# Recognition of a BrnT Family Toxin by a Helical Minibinder

The starting design was a 66-residue, three-helix minibinder directed against a bacterial toxin of the BrnT family. All structures and effects described here were computed, with predicted complexes judged at their interface, and none was measured.

Target sequence: MFEFDPNKSASNLEKHGIDFITAQQLWQDDYRLAVPAKTQGEERFALIAKLNQKVWTAVYTERGGNIRIISVRRAREKEEQLYEHYGI

Starting binder sequence: SEEREEKIAEVIEFALSLVEDSPEAKEALRERLKEYLGSIGFSDEAPRELLEMAFQYYIEYVAPDE

Modelled complex:
């Protein structure tokens, strides 16, 4: 289902306050917004979703039905506002 | 309907605010939204579709990669 580089997950926790195990819960947010992003090879996606009353932005790829988490950070102010408008 | 048109206008104004600190990006997005709305029409789905296009534009042209 999910895959990731364990070293990247640990670095992400140190830098951004969330590891990629915890970040998997972002895909349970029914109000998540995902769109394609730069596709110069393996296609990448950007996700905005809420977890623990915080909004996060993740970058991931899809391969063979698996989600590969690349990075996760707190959503920027504009990204958070976009999330709040999704679904109108 | 009037409610649908009002929702579309609100989404367009919000979308333009996403790139307000880049005049070139704002103008490009305005043209893109206008063209896209013309192609999809004023449907019930238009507000959501416009918002998704605006998010993709924001990620690709304004926000740092990654």
């Amino acid at each position: 289902m999910f895959e990731f580089d364990p070293n990247k997950s640990a670095s992400n926790l140190e830098k951004h306050g969330i590891d990629f195990i915890t970040a998997q819960q972002l895909w349970q947010d029914d109000y998540r917004l995902a769109v394609p992003a730069k596709t110069q090879g393996e296609e990448r996606f950007a996700l905005i979703a809420k977890l623990n009353q915080k909004v996060w932005t993740a970058v991931y790829t899809e391969r063979g039905g698996n989600i590969r988490i690349i990075s996760v950070r707190r959503a920027r102010e504009k990204e958070e506002q976009l999330y709040e408008h999704y679904g109108i | 309907s009037e409610e649908r048109e009002e929702k579309i206008a609100e989404v367009i104004e919000f979308a333009l605010s996403l790139v307000e600190d880049s005049p070139e990006a704002k103008e490009a997005l305005r043209e893109r939204l206008k063209e896209y709305l013309g192609s999809i029409g004023f449907s019930d789905e238009a507000p959501r579709e416009l918002l998704e296009m605006a998010f993709q534009y924001y990620i690709e042209y304004v926000a740092p990669d990654e």

The binder lay against the target's C-terminal helix and the neighboring strands. From binder helix 1, Phe14, Ser17 and Leu18 met the target helix between Lys78 and His85. From binder helix 3, Arg48, Leu51 and Glu52 gathered around target Tyr86, while Phe55 rested among target Leu33, Val35, Ala46, Ile48 and Leu82. Farther along, binder Gln56, Tyr58 and Ile59 touched target Val35, Glu79 and Ala46, respectively.

## 1. E52K

Glu52, in binder helix 3, lay against target Tyr86 and hydrogen-bonded to it. Its replacement by lysine was predicted to strengthen binding, and the variant became the running best.

Lys52 packed against target Leu33 and Val35. Lysine carries its charge at the end of a long hydrocarbon stem, and covering these nonpolar strand residues probably outweighed the lost hydrogen bond.

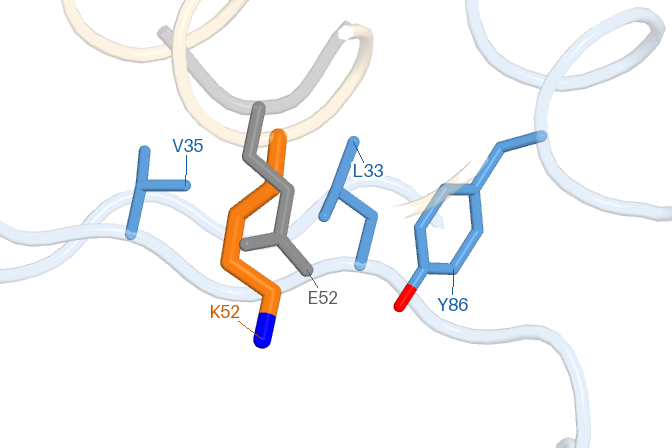
E52K near target Leu33, Val35 and Tyr86, with the old side chain in gray, the new one in orange and target residues in blue. Here and below, any dashes link polar atoms that lie close in one sampled model; only those that persist from model to model count as bonds in the text.

## 2. A54G, D65I and E66Q

Binder Ala54, in helix 3, and Glu66, in the tail, had no stable target contacts, while their fellow mutation site Asp65 only grazed target Arg76. Together the mutations were expected to enhance affinity, and all were carried forward.

Ile65 settled against target Ala37, Arg44 and Val59, Gln66 formed a backbone hydrogen bond with Arg44, and Gly54 made no lasting contact. Binder Tyr58 gained a hydrogen bond to target Glu79, Gln56 traded packing on target Pro36 for a hydrogen bond to its backbone, and Ile59 left target Ala37. Anchoring of the tail is a plausible explanation, though no mutation was tested alone.

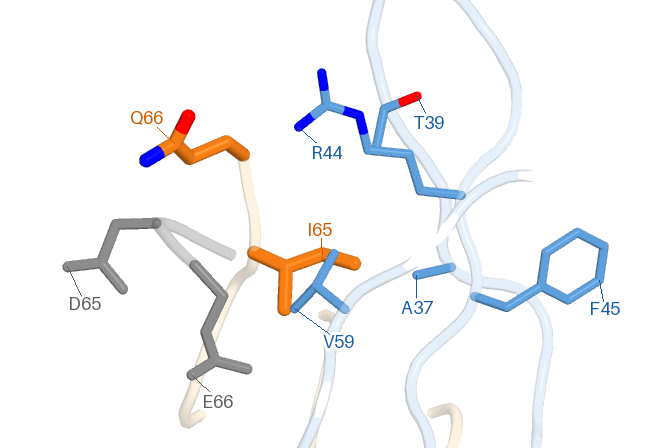
D65I and E66Q near target Ala37, Thr39, Arg44, Phe45 and Val59, with the old binder superimposed on the new pose.

## 3. S22N

Ser22 occupied a binder loop and did not engage the target. Asparagine here was computed to be unfavorable and was not kept. It also stayed clear of the target, so the contacts offered no explanation.

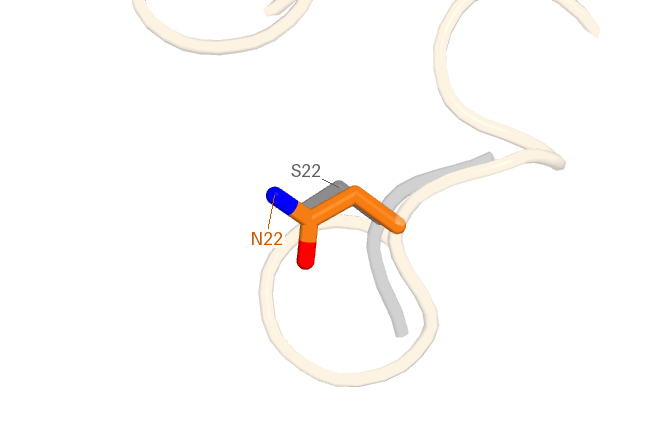
S22N, with no target residue near enough to be drawn.

## 4. P47M

Pro47, early in binder helix 3, had no persistent contact with the target. Methionine was predicted to weaken binding greatly, and proline was retained.

The loss came despite added contacts: binder Met47 and Asp44 touched target Ile88, Ile59 regained target Ala37, and Glu60 hydrogen-bonded to the backbone of target Lys38. Proline restricts the backbone and often suits the first turn of a helix, so its value may have been structural.

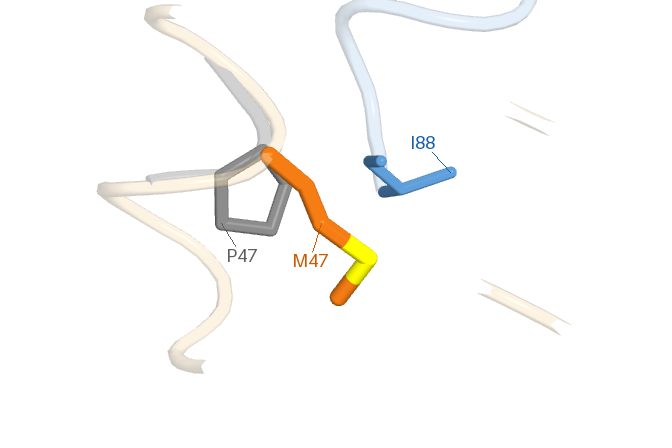
P47M beside target Ile88.

## 5. E10I, L51E and E60R

Binder Glu10, in helix 1, rested on target His85. In helix 3, Leu51 lay against target His85 and Tyr86, and Glu60 brushed target Lys38. The combination was expected to reduce affinity sharply and was discarded.

The complex could not be modelled with confidence. A carboxylate in leucine's place against the target's rings may have been costly, as may an arginine near Lys38, but their effects could not be separated.

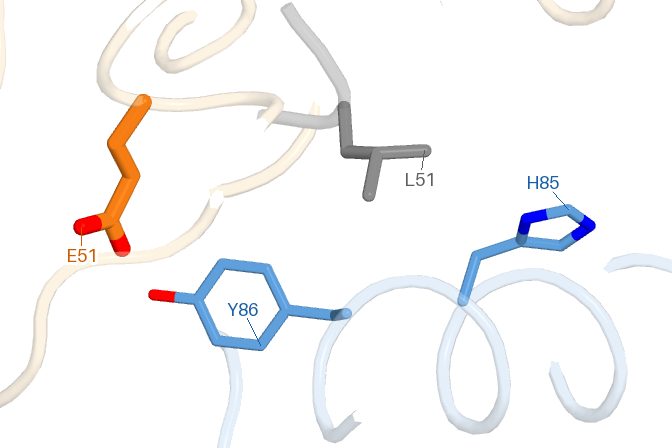
L51E near target His85 and Tyr86, with the variant superimposed on the earlier design's pose.

## 6. I40G

Ile40, in binder helix 2, lay outside the interface. The change to glycine was predicted to weaken binding, leaving the running best unchanged.

Gly40 made no stable target contact either. Glycine removes side-chain packing and favors helices poorly, so the cost may have arisen within the binder.

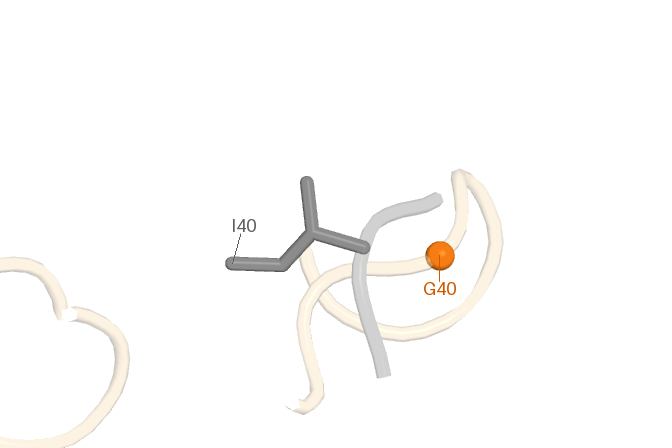
I40G, with no target residue within drawing range.

## 7. V11I, D44N and Q56R

Neither Val11, in binder helix 1, nor Asp44, in a binder loop, held a contact with the target. Gln56, in helix 3, lay on target Val35 and hydrogen-bonded to the backbone of Pro36. This set was computed to be favorable and became the running best.

Ile11 now reached target His85, Asn44 remained unengaged, and Arg56 only skimmed target Val35 and Pro36. Isoleucine's extra carbon may have extended the packing enough to offset the lost hydrogen bond, although its contribution was not isolated.

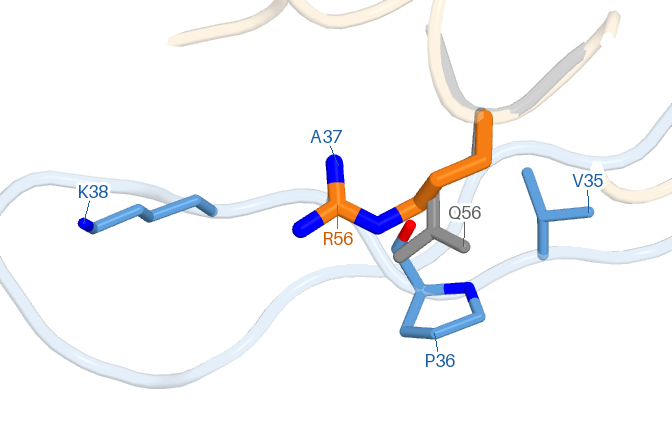
Q56R near target Val35, Pro36, Ala37 and Lys38.

## 8. P47M

Binder Pro47, still without a stable target partner, was changed to methionine in the updated running best. A large reduction in affinity was expected, and the mutation was dropped.

This time Met47 formed no lasting contact, which suggested that the penalty did not depend on its touching target Ile88.

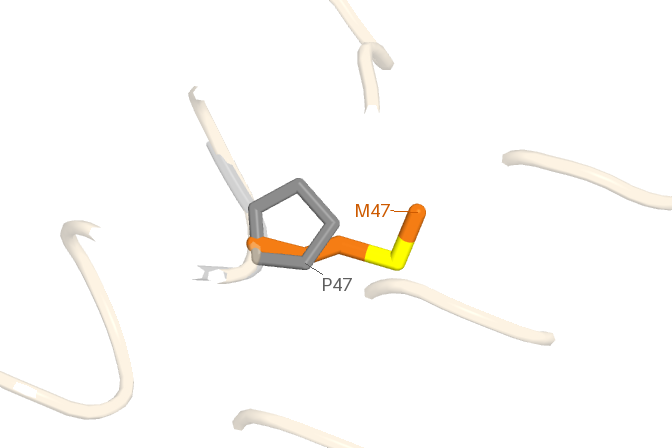
P47M, with no target residue close enough to appear.

## 9. M53I

Met53 belonged to binder helix 3 but did not engage the target. Isoleucine was predicted to strengthen binding and was carried forward.

Ile53 likewise made no steady contact. An indirect effect on how the helix sat is possible, but the contacts did not account for the gain.

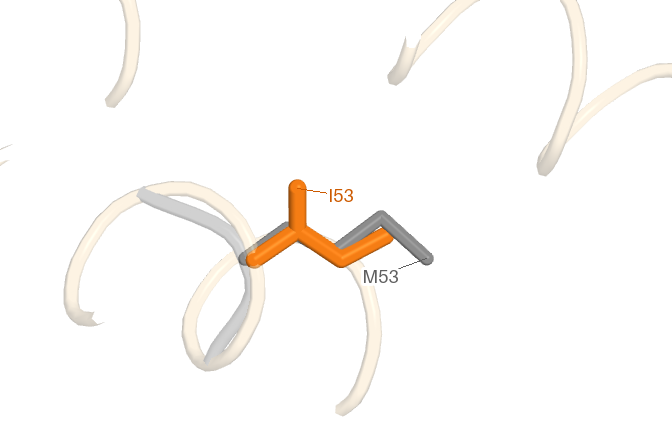
M53I, with no target residue near enough to be shown.

## 10. F14A

From binder helix 1, Phe14 covered target Gln81, Leu82 and His85. Truncation to alanine was computed to be highly unfavorable and was rejected.

Ala14 reached only His85, while binder Ile11 and Leu51 both lost that residue. Binder Arg48 moved its hydrogen bond from the backbone of target Tyr86 to that of Arg32, and Phe55 picked up target Leu47. The phenyl ring apparently both covered the target helix and held neighboring contacts in register.

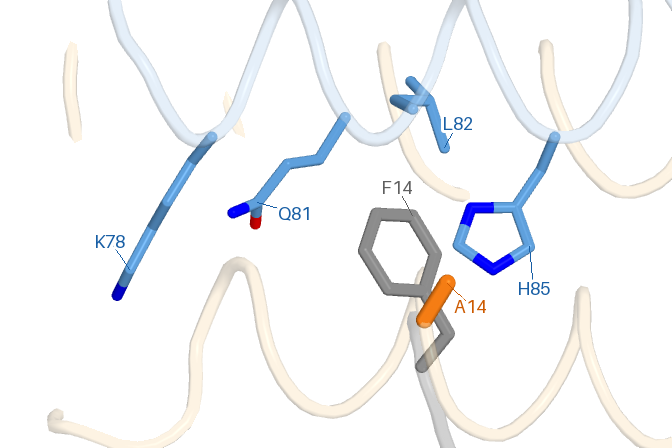
F14A near target Lys78, Gln81, Leu82 and His85.

## 11. F14E, L51Q and I65F

Binder Phe14 and Leu51 shared target Leu82 and His85, also touching Gln81 and Tyr86, respectively. In the tail, Ile65 rested on target Ala37 and Val59. The triple mutation was predicted to weaken binding severely and was set aside.

No reliable binding arrangement emerged. Polar groups at positions 14 and 51 probably suited the nonpolar patch poorly, and a ring at 65 may have been too bulky, but no single cause was established.

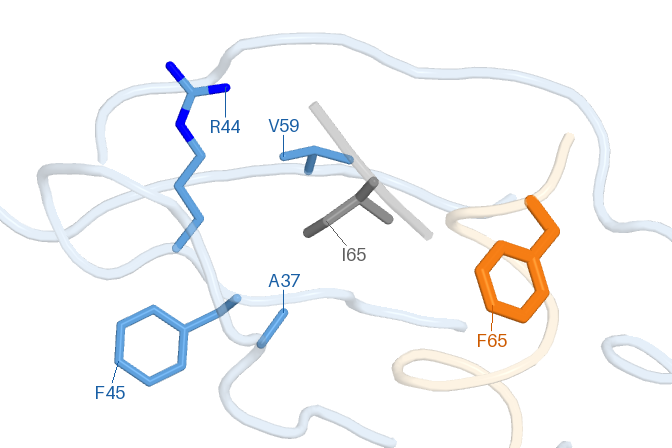
I65F near target Ala37, Arg44, Phe45 and Val59, with the variant overlaid on the earlier design's pose.

## 12. L18Y, I59L and Q66E

Binder Leu18, in helix 1, contacted target Lys78 and Leu82. Ile59, in helix 3, lay on target Ala46, and Gln66 made its backbone hydrogen bond with target Arg44. Affinity was expected to fall steeply with these mutations, and none was kept.

The placement of the binder became uncertain. Tyrosine may have crowded the target helix, or leucine's different branching may have fitted Ala46 less well; the individual effects remained unknown.

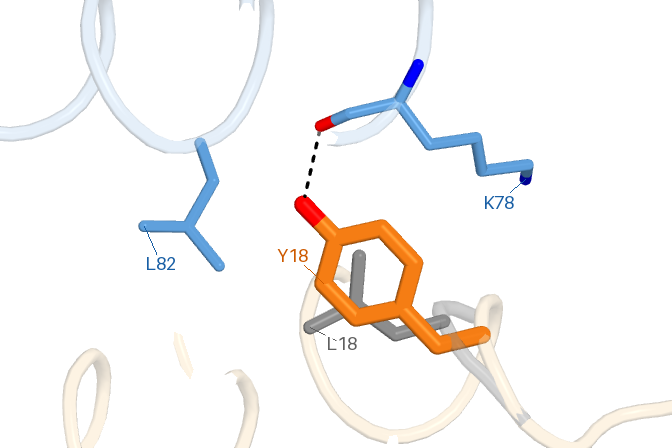
L18Y near target Lys78 and Leu82.

## 13. P47M

Binder Pro47, which made no steady target contact, was exchanged for methionine with Ile53 now present. The change was computed to be strongly unfavorable, so proline stayed.

Met47 again found no stable partner. The same result in different backgrounds supported a role for proline in shaping helix 3.

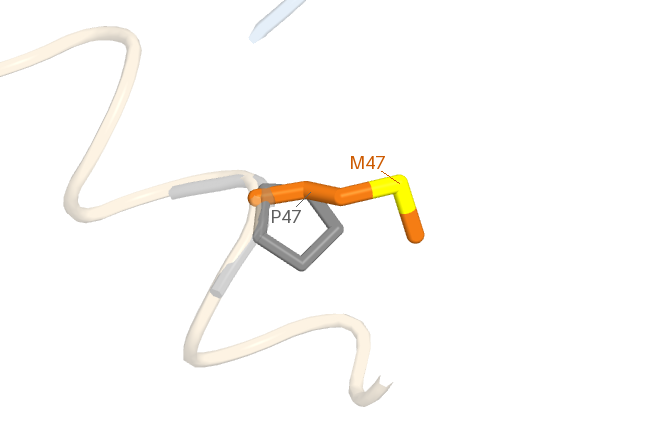
P47M, without any target residue in drawing range.

## 14. K34E

Lys34, in binder helix 2, had no enduring contact with the target. Reversing its charge was predicted to leave binding essentially unchanged, and the running best stood.

Glu34 also stayed off the interface, where charge apparently mattered little at this position.

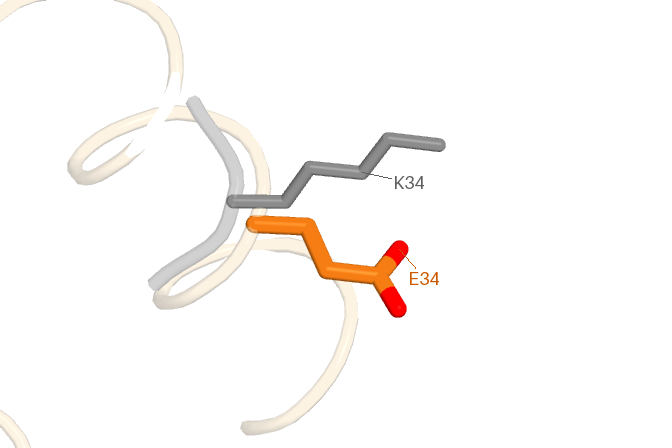
K34E, with no target residue close enough to be drawn.

## 15. L51Y, Y58R and E60K

Along binder helix 3, Leu51 nestled against target Leu82, His85 and Tyr86, Tyr58 packed against and hydrogen-bonded to target Glu79, and Glu60 formed a salt bridge with target Lys38. The variant was expected to reduce affinity greatly and was not adopted.

It yielded no trustworthy model of the complex. Tyrosine may have overfilled leucine's space, and Lys60 would have faced a like charge. Any attraction between Arg58 and target Glu79 was evidently insufficient to compensate.

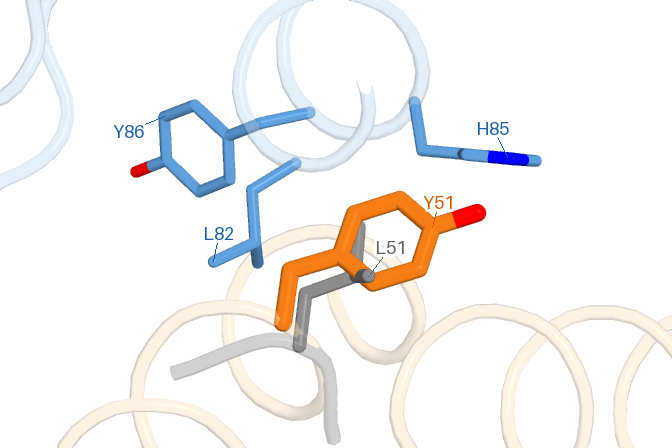
L51Y near target Leu82, His85 and Tyr86, with the variant laid over the earlier design's pose.

## 16. F14L, L18F and L51A

Binder Phe14, Leu18 and Leu51 all converged on target Leu82, with further contacts from Lys78 to Tyr86. Exchanging them for other nonpolar residues was predicted to weaken binding substantially, and the running best was retained.

Leu14 and Phe18 kept their predecessors' partners, whereas Ala51 lost target His85 and gained Leu33. Binder Ile11 shifted from target His85 to Tyr86, and Lys52 lost Tyr86. Binder Arg48 and Phe55 rearranged as they had with F14A. Nonpolar character alone thus seemed insufficient, and side-chain size and shape probably mattered too.

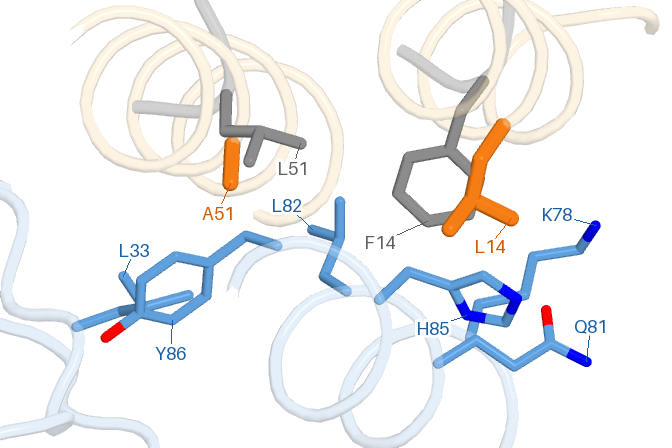
F14L and L51A near target Leu33, Lys78, Gln81, Leu82, His85 and Tyr86.

## What the Target Asks of a Binder

The best design overall was variant 9, which combined V11I, D44N, E52K, M53I, A54G, Q56R, D65I and E66Q. Its interface was modelled with confidence, and it was predicted to bind far more strongly than the starting design.

Final binder sequence: SEEREEKIAEIIEFALSLVEDSPEAKEALRERLKEYLGSIGFSNEAPRELLKIGFRYYIEYVAPIQ

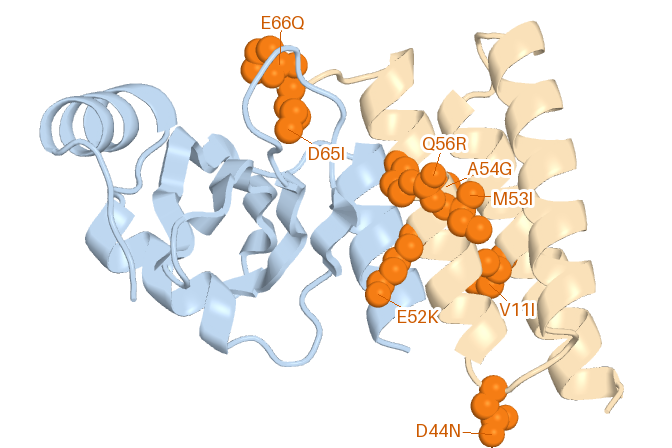
The whole final complex, with the target in pale blue, the binder in pale orange and side chains that differ from the start as orange spheres.

The predictions favored closely fitted nonpolar cover for target Leu82, His85 and Tyr86, with an aromatic ring at binder position 14 and medium-sized aliphatic side chains at 11, 18 and 51. Over the target strands, the favored design held a ring at binder position 55, which was never varied, a long-stemmed lysine at 52, and isoleucines at 59 and 65.

Polar contacts bordered this core: binder Ser17 with target Lys78, Arg48 with the Tyr86 backbone, Tyr58 with Glu79, Glu60 with Lys38, and Gln66 with Arg44. Their individual worth was not tested.

The computed results argued most clearly against truncating binder Phe14 or replacing Pro47 with methionine, and also against S22N and I40G outside the interface. With less certainty, because these mutations came in groups, they disfavored polar or differently sized residues at binder positions 14 and 51, rings at 18 and 65, and a positive charge at 60 facing target Lys38.